# Side chains at a nanobody interface

The target is Activator of Hsp90 ATPase homologue 1/2-like C-terminal domain-containing protein.

Target sequence: MGFPDRIERTVELAHPPEKVWTAITTAEGLGTWFGNEARIDLRPGGEAWLRWDEGGSQQLRVERVERPRIFGFTWQIYGLPAEDPRRTYVEFTLEPTGAGTRLTVVETGFAQLADDEHKTAHSGNVDGWAQELGELVTYLDAA

Starting nanobody, numbered sequentially rather than by an antibody scheme: QVQLQESGGGLVQPGGSLRLSCAASGTTVYGKAMGWYRQAPGKERELVASISSFGGANYAESVEGRFTISRDNVKNTLYLQMNSLKPEDTAMYYCRDIRSDSWGQGTQVTVSS

Here is the predicted structure of the unmutated complex.
Amino acid sequence: MGFPDRIERTVELAHPPEKVWTAITTAEGLGTWFGNEARIDLRPGGEAWLRWDEGGSQQLRVERVERPRIFGFTWQIYGLPAEDPRRTYVEFTLEPTGAGTRLTVVETGFAQLADDEHKTAHSGNVDGWAQELGELVTYLDAA
Amino acid sequence: QVQLQESGGGLVQPGGSLRLSCAASGTTVYGKAMGWYRQAPGKERELVASISSFGGANYAESVEGRFTISRDNVKNTLYLQMNSLKPEDTAMYYCRDIRSDSWGQGTQVTVSS
């Protein structure tokens, strides 16, 4: 029996790394493609916050900022009570591909969860990343 | 192509419970913005409950504490558990994939006094 610890997803974006960086690290970008409202103090140890019109919010802690290549944060685990102290770590990596960018998102830390908690959080976030990265593409193409 | 099919409606006495189901095809219900809406005769369609990709659930004030939205990844199904039902909850209930604006056909809930 193995419970995957991580999610990994790579998308090819037809936009330069600096444009992608702005979309994933600013309140305007995050509050449009990812959530509906966002705040971010973009520095290691900084706090960030996201809210969705359809329900809920997330508190984030910025962990890595290496412009324009690496942006990482920790956040609450989907499906757990808001006061649960356990977190997963999300890292975006941007690689130039000529006129575009290869963006990879990795989320790790699901192995700290047991059975039903793991299935809920991992499966939810697999599908959540698929949806929100599609929104990122739409956002970038429109800007 | 997204297709949503509601079921589980019916006739129930005040104070009773029902569980509505929304089976999805051509999409997943997990990790997406999904919602339950209702429309009583002569009234506009209103949001009952919604659930976001990463954030959680939201409820209309009139149903808070009585209704619970949830989803089952294995069955690819969105649920609405409705407890302590009142005559005012009588309506056609619809499932919606919010971002694609896709709707089901609806399932009738009737709470008779």

All structures and effects on binding here are computed predictions, not measurements.

## CDR1 and the CDR2 turn

The first design makes the substitution A33H in CDR1, where Ala33 rests against the target's Glu54. The variant's predicted grip is about as tight as before, so the starting sequence remains the incumbent, the best design so far. His33 reaches the target's Trp52, Glu54 and Gln131 and hydrogen-bonds to Glu132. However, the binder's Arg99 loses its salt bridge to that same glutamate, and the changes may cancel.

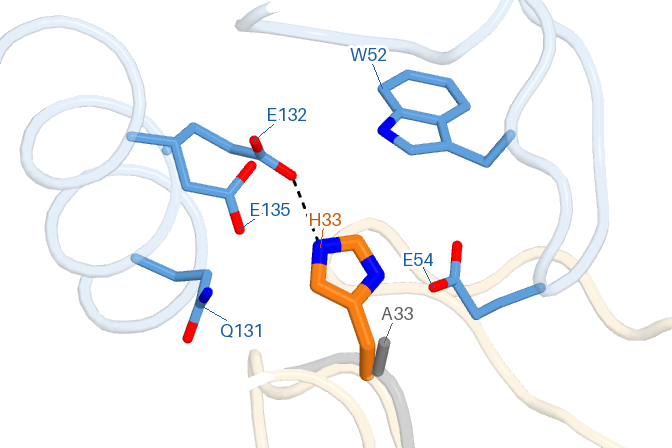
A33H beside target Trp52, Glu54, Gln131, Glu132 and Glu135, with the old side chain gray, the new one orange and the target blue. These views use one predicted model apiece and draw its polar contacts as dashes; a bond that most other predictions lack is treated as absent in the text.

G56S changes a CDR2 glycine whose backbone hydrogen-bonds to the backbone of the target's Gly55. Under G56S, predicted binding is worse, and the incumbent stays. No reliable pose emerges. Glycine allows unusual backbone angles, which this particular arrangement of the loop may need.

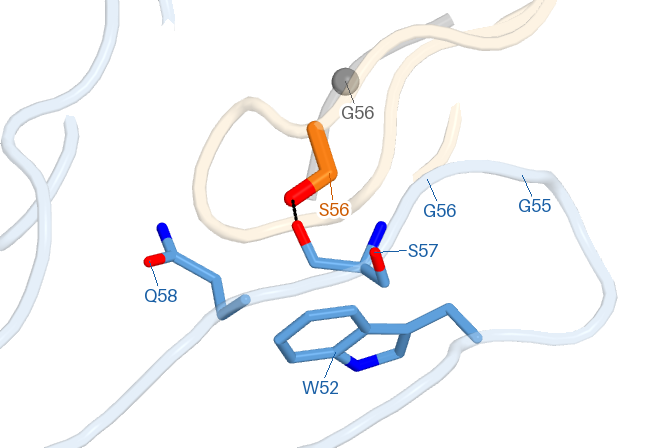
G56S near target Trp52 and Gly55 through Gln58.

Next comes Y30A+K32R+G55V. In CDR1, Tyr30 lies along the target's Thr120, Ser123, Gly124 and Asp127, and Lys32 grazes Gln131; in CDR2, Gly55 only brushes the target's Gly55. Predicted affinity rises, and this design becomes the incumbent.

Ala30 keeps contact with Asp127 and bonds to Gln131 through its backbone. Arg32 hydrogen-bonds to Gln131 and forms a salt bridge with the target's Glu135, while Val55 packs against target Trp52, Gly56 and Ser57. The binder seems to settle differently: its Arg96 now pairs with the target's Glu54, and Ala33 loses that residue. No single substitution can be given the credit.

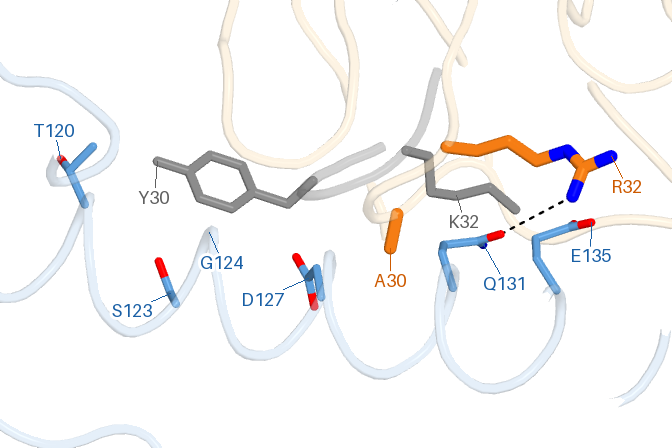
Y30A+K32R with target Thr120, Ser123, Gly124, Asp127, Gln131 and Glu135.

## Around the target's Trp52 and Glu54

S50D replaces a CDR2 serine that touches the target's Glu54 and hydrogen-bonds to its backbone. When it enters the incumbent, predicted binding is greatly weakened, and the substitution is dropped. The complex cannot be modelled with confidence. A plausible cause is that aspartate gives up the serine's hydrogen-bond donor and sets a negative charge beside another.

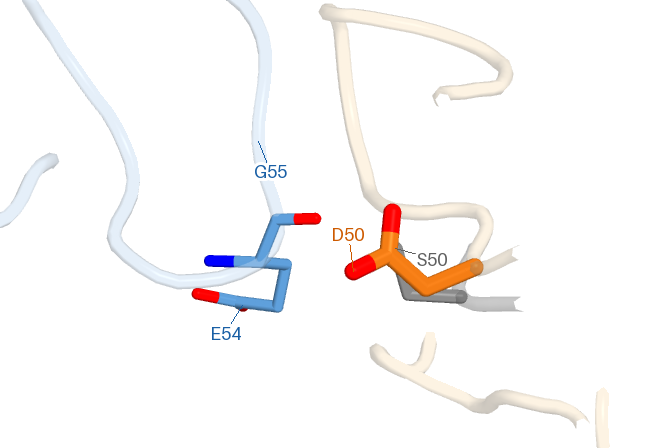
S50D next to target Glu54 and Gly55.

A33H is now tested in the current incumbent, where Ala33 has no steady contact with the target. This variant's predicted grip is tighter, and it takes over. His33 packs against the target's Trp52 and hydrogen-bonds to the backbone of Asp53, although the binder's Ser53 lets go of Glu132. The ring probably fills space that alanine leaves unused. A substitution that is neutral in one background can help in another.

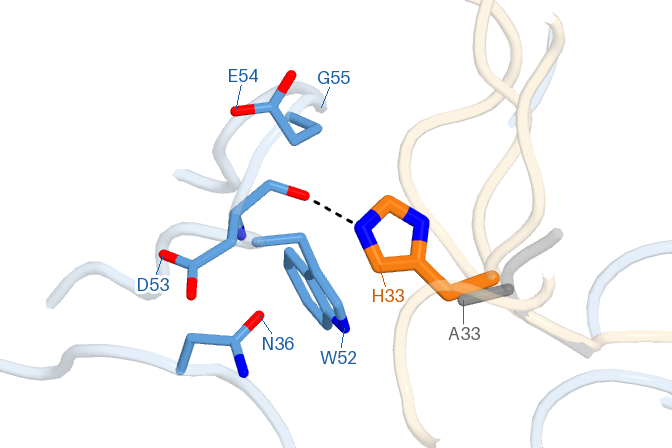
A33H among target Asn36 and Trp52 through Gly55.

S52R+S53I+G56A alters three CDR2 residues that touch the target only lightly: Ser52 near its Trp52, Gly55 and Tyr78, Ser53 near Trp52, Gly128, Gln131 and Glu132, and Gly56 near Tyr78. Under this combination, predicted binding is far worse, so it is set aside.

Arg52 meets the target's Trp52 and forms a salt bridge with Glu132, Ile53 reaches Tyr78, Gly124 and Gly128, and Ala56 makes no lasting contact. The binder's His33 loses its bond to Asp53, but the contacts do not readily explain so large a loss.

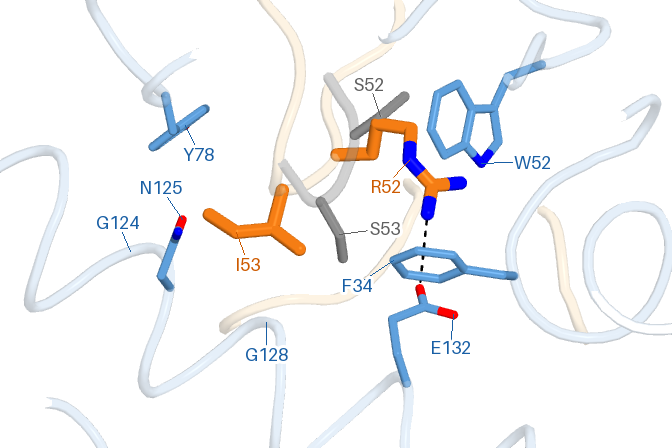
S52R+S53I with target Phe34, Trp52, Tyr78, Gly124, Asn125, Gly128 and Glu132.

Through S52F alone, the same loosely engaged Ser52 becomes aromatic. Predicted affinity rises, giving a new incumbent. Phe52 lies across the target's Trp52, Asp53, Glu54, Gly55 and Gly56. Glycines leave the backbone exposed, which probably suits a broad, flat ring. Nearby, the binder's His33 trades its Asp53 bond for hydrogen bonds to Trp52 and Glu132, and framework Tyr37 reaches the target's Glu54.

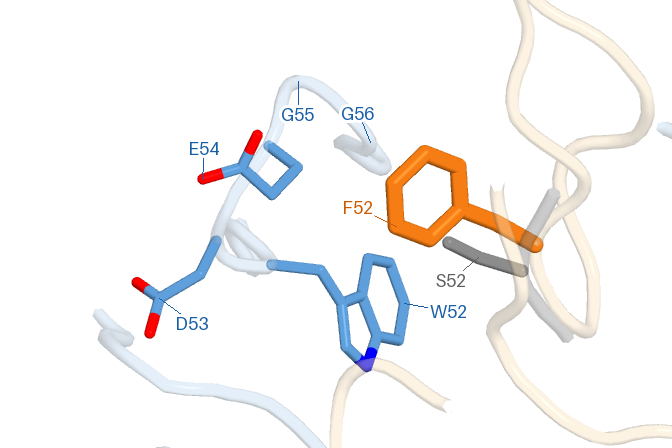
S52F against target Trp52 through Gly56.

## The helix face from Asp127 to Glu135

In R32K+F52A+R99K, Arg32 starts out bonded to the target's Gln131 and Phe52 covers the stretch from Trp52 to Gly56. Arg99, in CDR3, bridges to target Glu132 and Glu135 and bonds to the backbone of Phe34. With these substitutions in the incumbent, predicted binding is sharply weakened, and none is kept.

Lys32 still bonds to Gln131, but Ala52 merely grazes the target's Tyr78. Lys99 bonds to the backbone of target Trp33 and makes neither salt bridge. Lysine keeps arginine's charge but lacks its wide array of donors, so both the lost ring and the lost bridges are likely contributors.

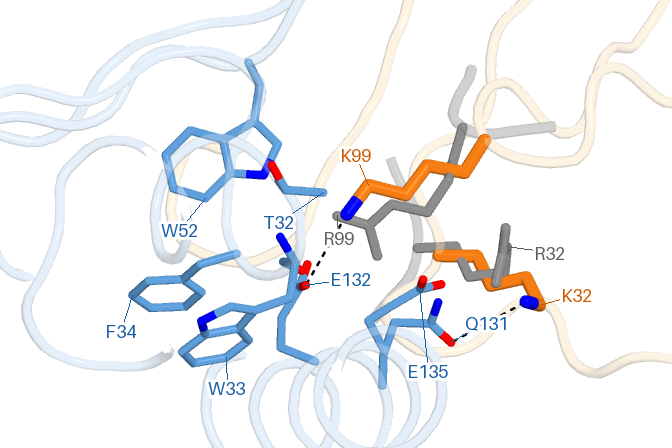
R32K+R99K with target Thr32, Trp33, Phe34, Trp52, Gln131, Glu132 and Glu135.

G31Y+H33F+G56M changes Gly31, which skims the target's Asp127, Gly128 and Gln131; His33, bonded to Trp52 and Glu132; and Gly56, which skims Tyr78 and Gly79. The variant's predicted grip is far looser, and the incumbent stands. With no dependable pose, any reason is tentative. Phenylalanine cannot make histidine's side-chain hydrogen bonds, and bulk at either glycine could crowd the interface.

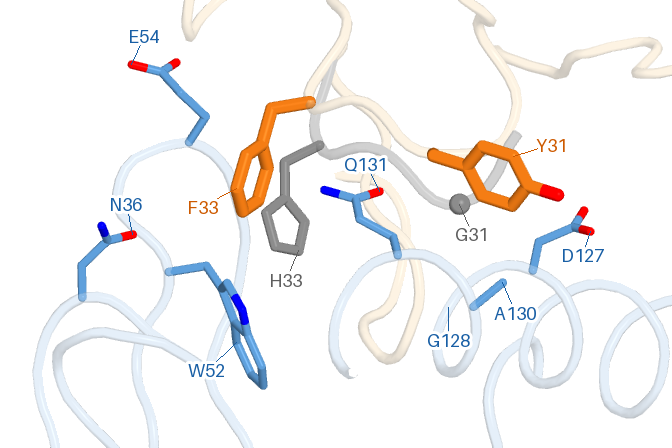
G31Y+H33F near target Asn36, Trp52, Glu54, Asp127, Gly128, Ala130 and Gln131.

A30L+G31S enlarges that same Gly31 along with Ala30, which touches the target's Asp127 and bonds through its backbone to Gln131. Under this pair, predicted binding is much worse, and both are discarded. Leu30 and Ser31 make only glancing contact with Gln131, and the binder's Arg32 loses its hydrogen bond there. Small residues may be what lets CDR1 lie close to the helix in this pose.

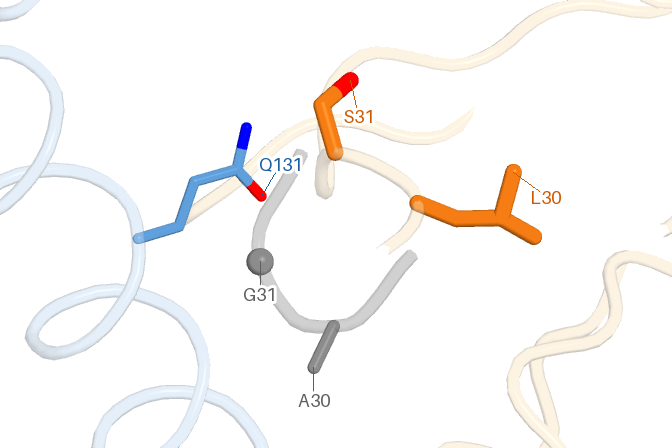
A30L+G31S at target Gln131, with the old binder laid onto the new pose.

## The tip of CDR2

G56Y puts a large ring where the binder's Gly56 lightly touches the target's Tyr78 and Gly79. Predicted affinity falls, and the incumbent is unchanged. Tyr56 packs on Gly79, but the neighbouring Val55 loses its backbone hydrogen bond to that residue. The ring may displace the turn by more than its packing repays.

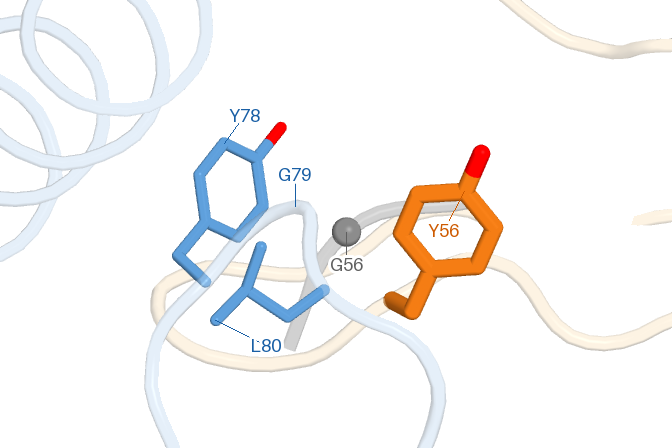
G56Y beside target Tyr78, Gly79 and Leu80.

F54Y+R96K involves Phe54 in CDR2 and Arg96 in CDR3. Phe54 nestles among the target's Phe34, Trp75, Asn125, Gly128, Trp129 and Glu132, with its backbone bonded to Gln58, while Arg96 pairs with the target's Glu54. When both are introduced, predicted binding is severely weakened, and the design is rejected. No convincing pose is found. The added hydroxyl may not suit the aromatic pocket, or lysine may hold the glutamate less well; this design cannot separate the two.

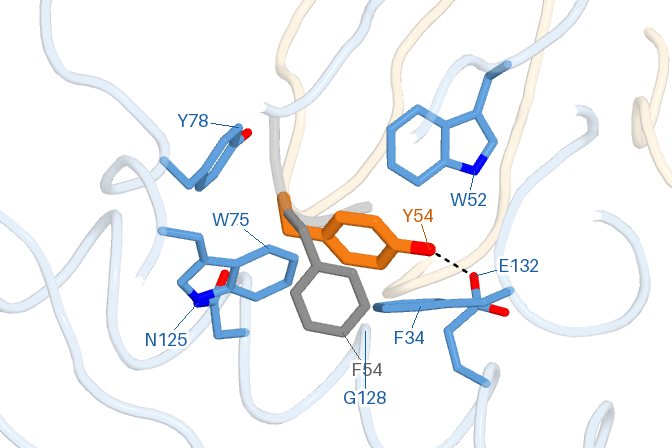
F54Y with target Phe34, Trp52, Trp75, Tyr78, Asn125, Gly128 and Glu132.

S53P+G56S changes Ser53, in faint contact with the target's Trp52, Gly128 and Glu132, and Gly56, at the edge of Tyr78 and Gly79. The variant's predicted grip is tighter, making it the incumbent. Pro53 packs against Trp52 and Glu132, while Ser56 only brushes Tyr78, Gly79 and Leu80. The binder's His33 returns to bonding the Asp53 backbone, and Thr28 gains a backbone bond to Gln131.

Proline may stiffen the loop in a useful shape, although its effect is not isolated. Serine at 56, unfavorable in the starting sequence, is tolerated in this setting. Val55 again loses its bond to Gly79, so that bond is evidently dispensable.

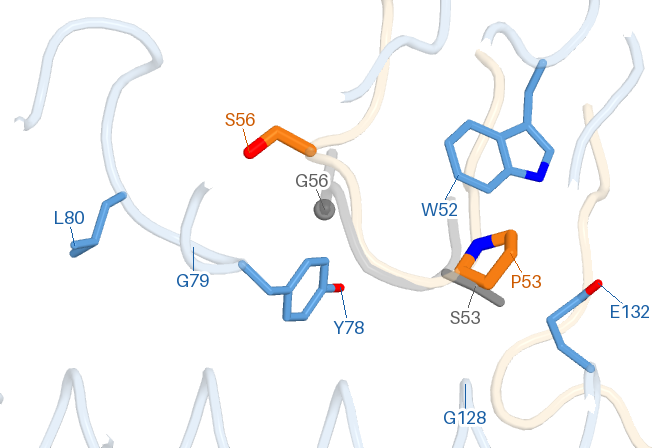
S53P+G56S with target Trp52, Tyr78, Gly79, Leu80, Gly128 and Glu132.

F54Y is then made by itself, with Phe54 still seated in the pocket lined by the target's Phe34, Trp75 and Trp129. Under F54Y, predicted binding is far worse, and phenylalanine stays. Tyr54 keeps the same packing partners and adds hydrogen bonds to the backbone of target Gly128 and Trp129. Yet the binder's Thr28 and Ala30 lose their bonds to Gln131. Accommodating the hydroxyl may shift the binder enough to loosen CDR1, so extra hydrogen bonds need not mean a better interface.

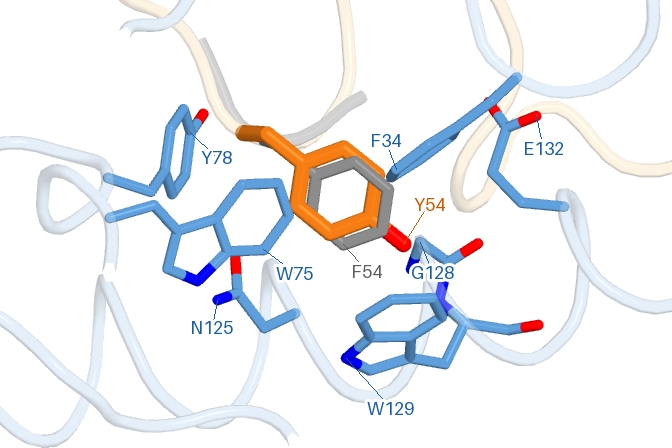
F54Y among target Phe34, Trp75, Tyr78, Asn125, Gly128, Trp129 and Glu132.

## The flanks of the pocket

S50H modifies the serine that hydrogen-bonds to the backbone of the target's Glu54. Predicted affinity falls steeply, and the incumbent is retained. His50 touches Glu54 without making that bond. The binder's Tyr37 and Phe52 lose their packing on the glutamate, and His33 loses its bond to Asp53. Since both aspartate and histidine fare badly, the site probably needs a small hydrogen-bond donor.

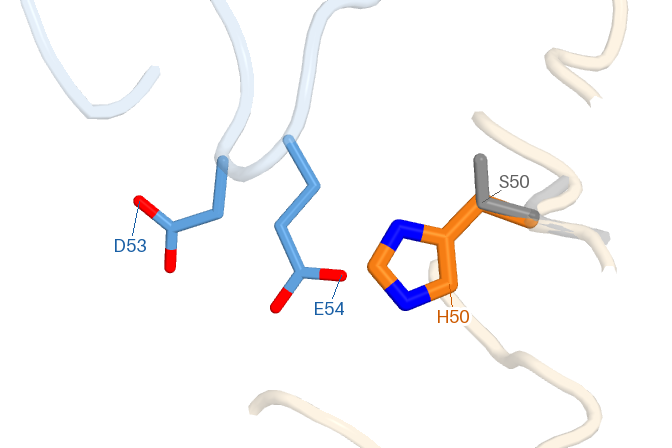
S50H next to target Asp53 and Glu54.

A30F+G31H+F52T enlarges Ala30 and Gly31, which lie against the target helix around Asp127 and Gln131, and shrinks Phe52, which covers target Trp52, Glu54, Gly55 and Gly56. When these enter the incumbent, predicted binding is greatly weakened, and they are not carried forward. Phe30 and His31 hardly reach Gln131, Thr28 and Arg32 lose their bonds to it, and Thr52 keeps only Trp52. The binder appears to slacken on both sides of the pocket, though the blame cannot be divided.

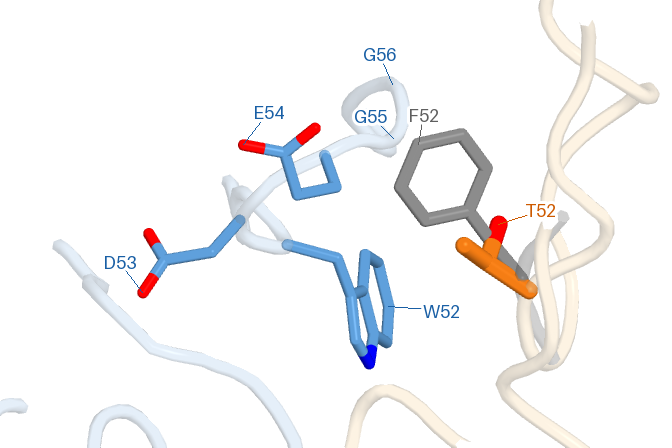
F52T with target Trp52 through Gly56.

## The interface as a whole

The best design overall carries Y30A+K32R+A33H+S52F+S53P+G55V+G56S. Its interface is modelled with confidence, and it is predicted to bind far better than the starting nanobody.

Final sequence: QVQLQESGGGLVQPGGSLRLSCAASGTTVAGRHMGWYRQAPGKERELVASIFPFVSANYAESVEGRFTISRDNVKNTLYLQMNSLKPEDTAMYYCRDIRSDSWGQGTQVTVSS

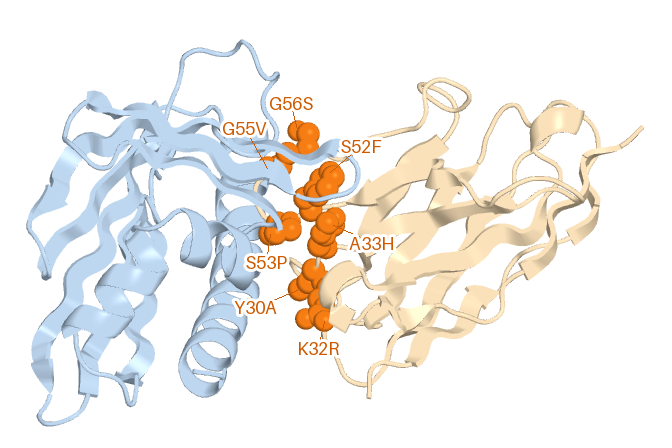
The final complex, with the target pale blue, the binder pale orange and the side chains that differ from the start as orange spheres.

The predictions favor phenylalanine at binder position 54, filling the pocket formed by the target's Phe34, Trp75 and Trp129. Around the target's Trp52 they favor close packing: phenylalanine at 52 and histidine at 33, each supported by a single substitution, plus proline at 53 and valine at 55, supported only in combination.

The target's acidic residues appear to want hydrogen-bond donors and positive charge. Its Glu54 is held by the binder's Ser50, Tyr37 and Arg96, and its Glu132 and Glu135 by Arg99 and Arg32. Small residues at binder positions 30 and 31 seem to let CDR1 bond to the target's Gln131, while position 56 accepts glycine or, in the right background, serine.

The predictions argue against tyrosine at 54 or 56, and against charge or bulk at 50. On the less direct evidence of combined substitutions, they also discourage enlarging 30 and 31, removing the ring at 52, and exchanging the interface arginines for lysine.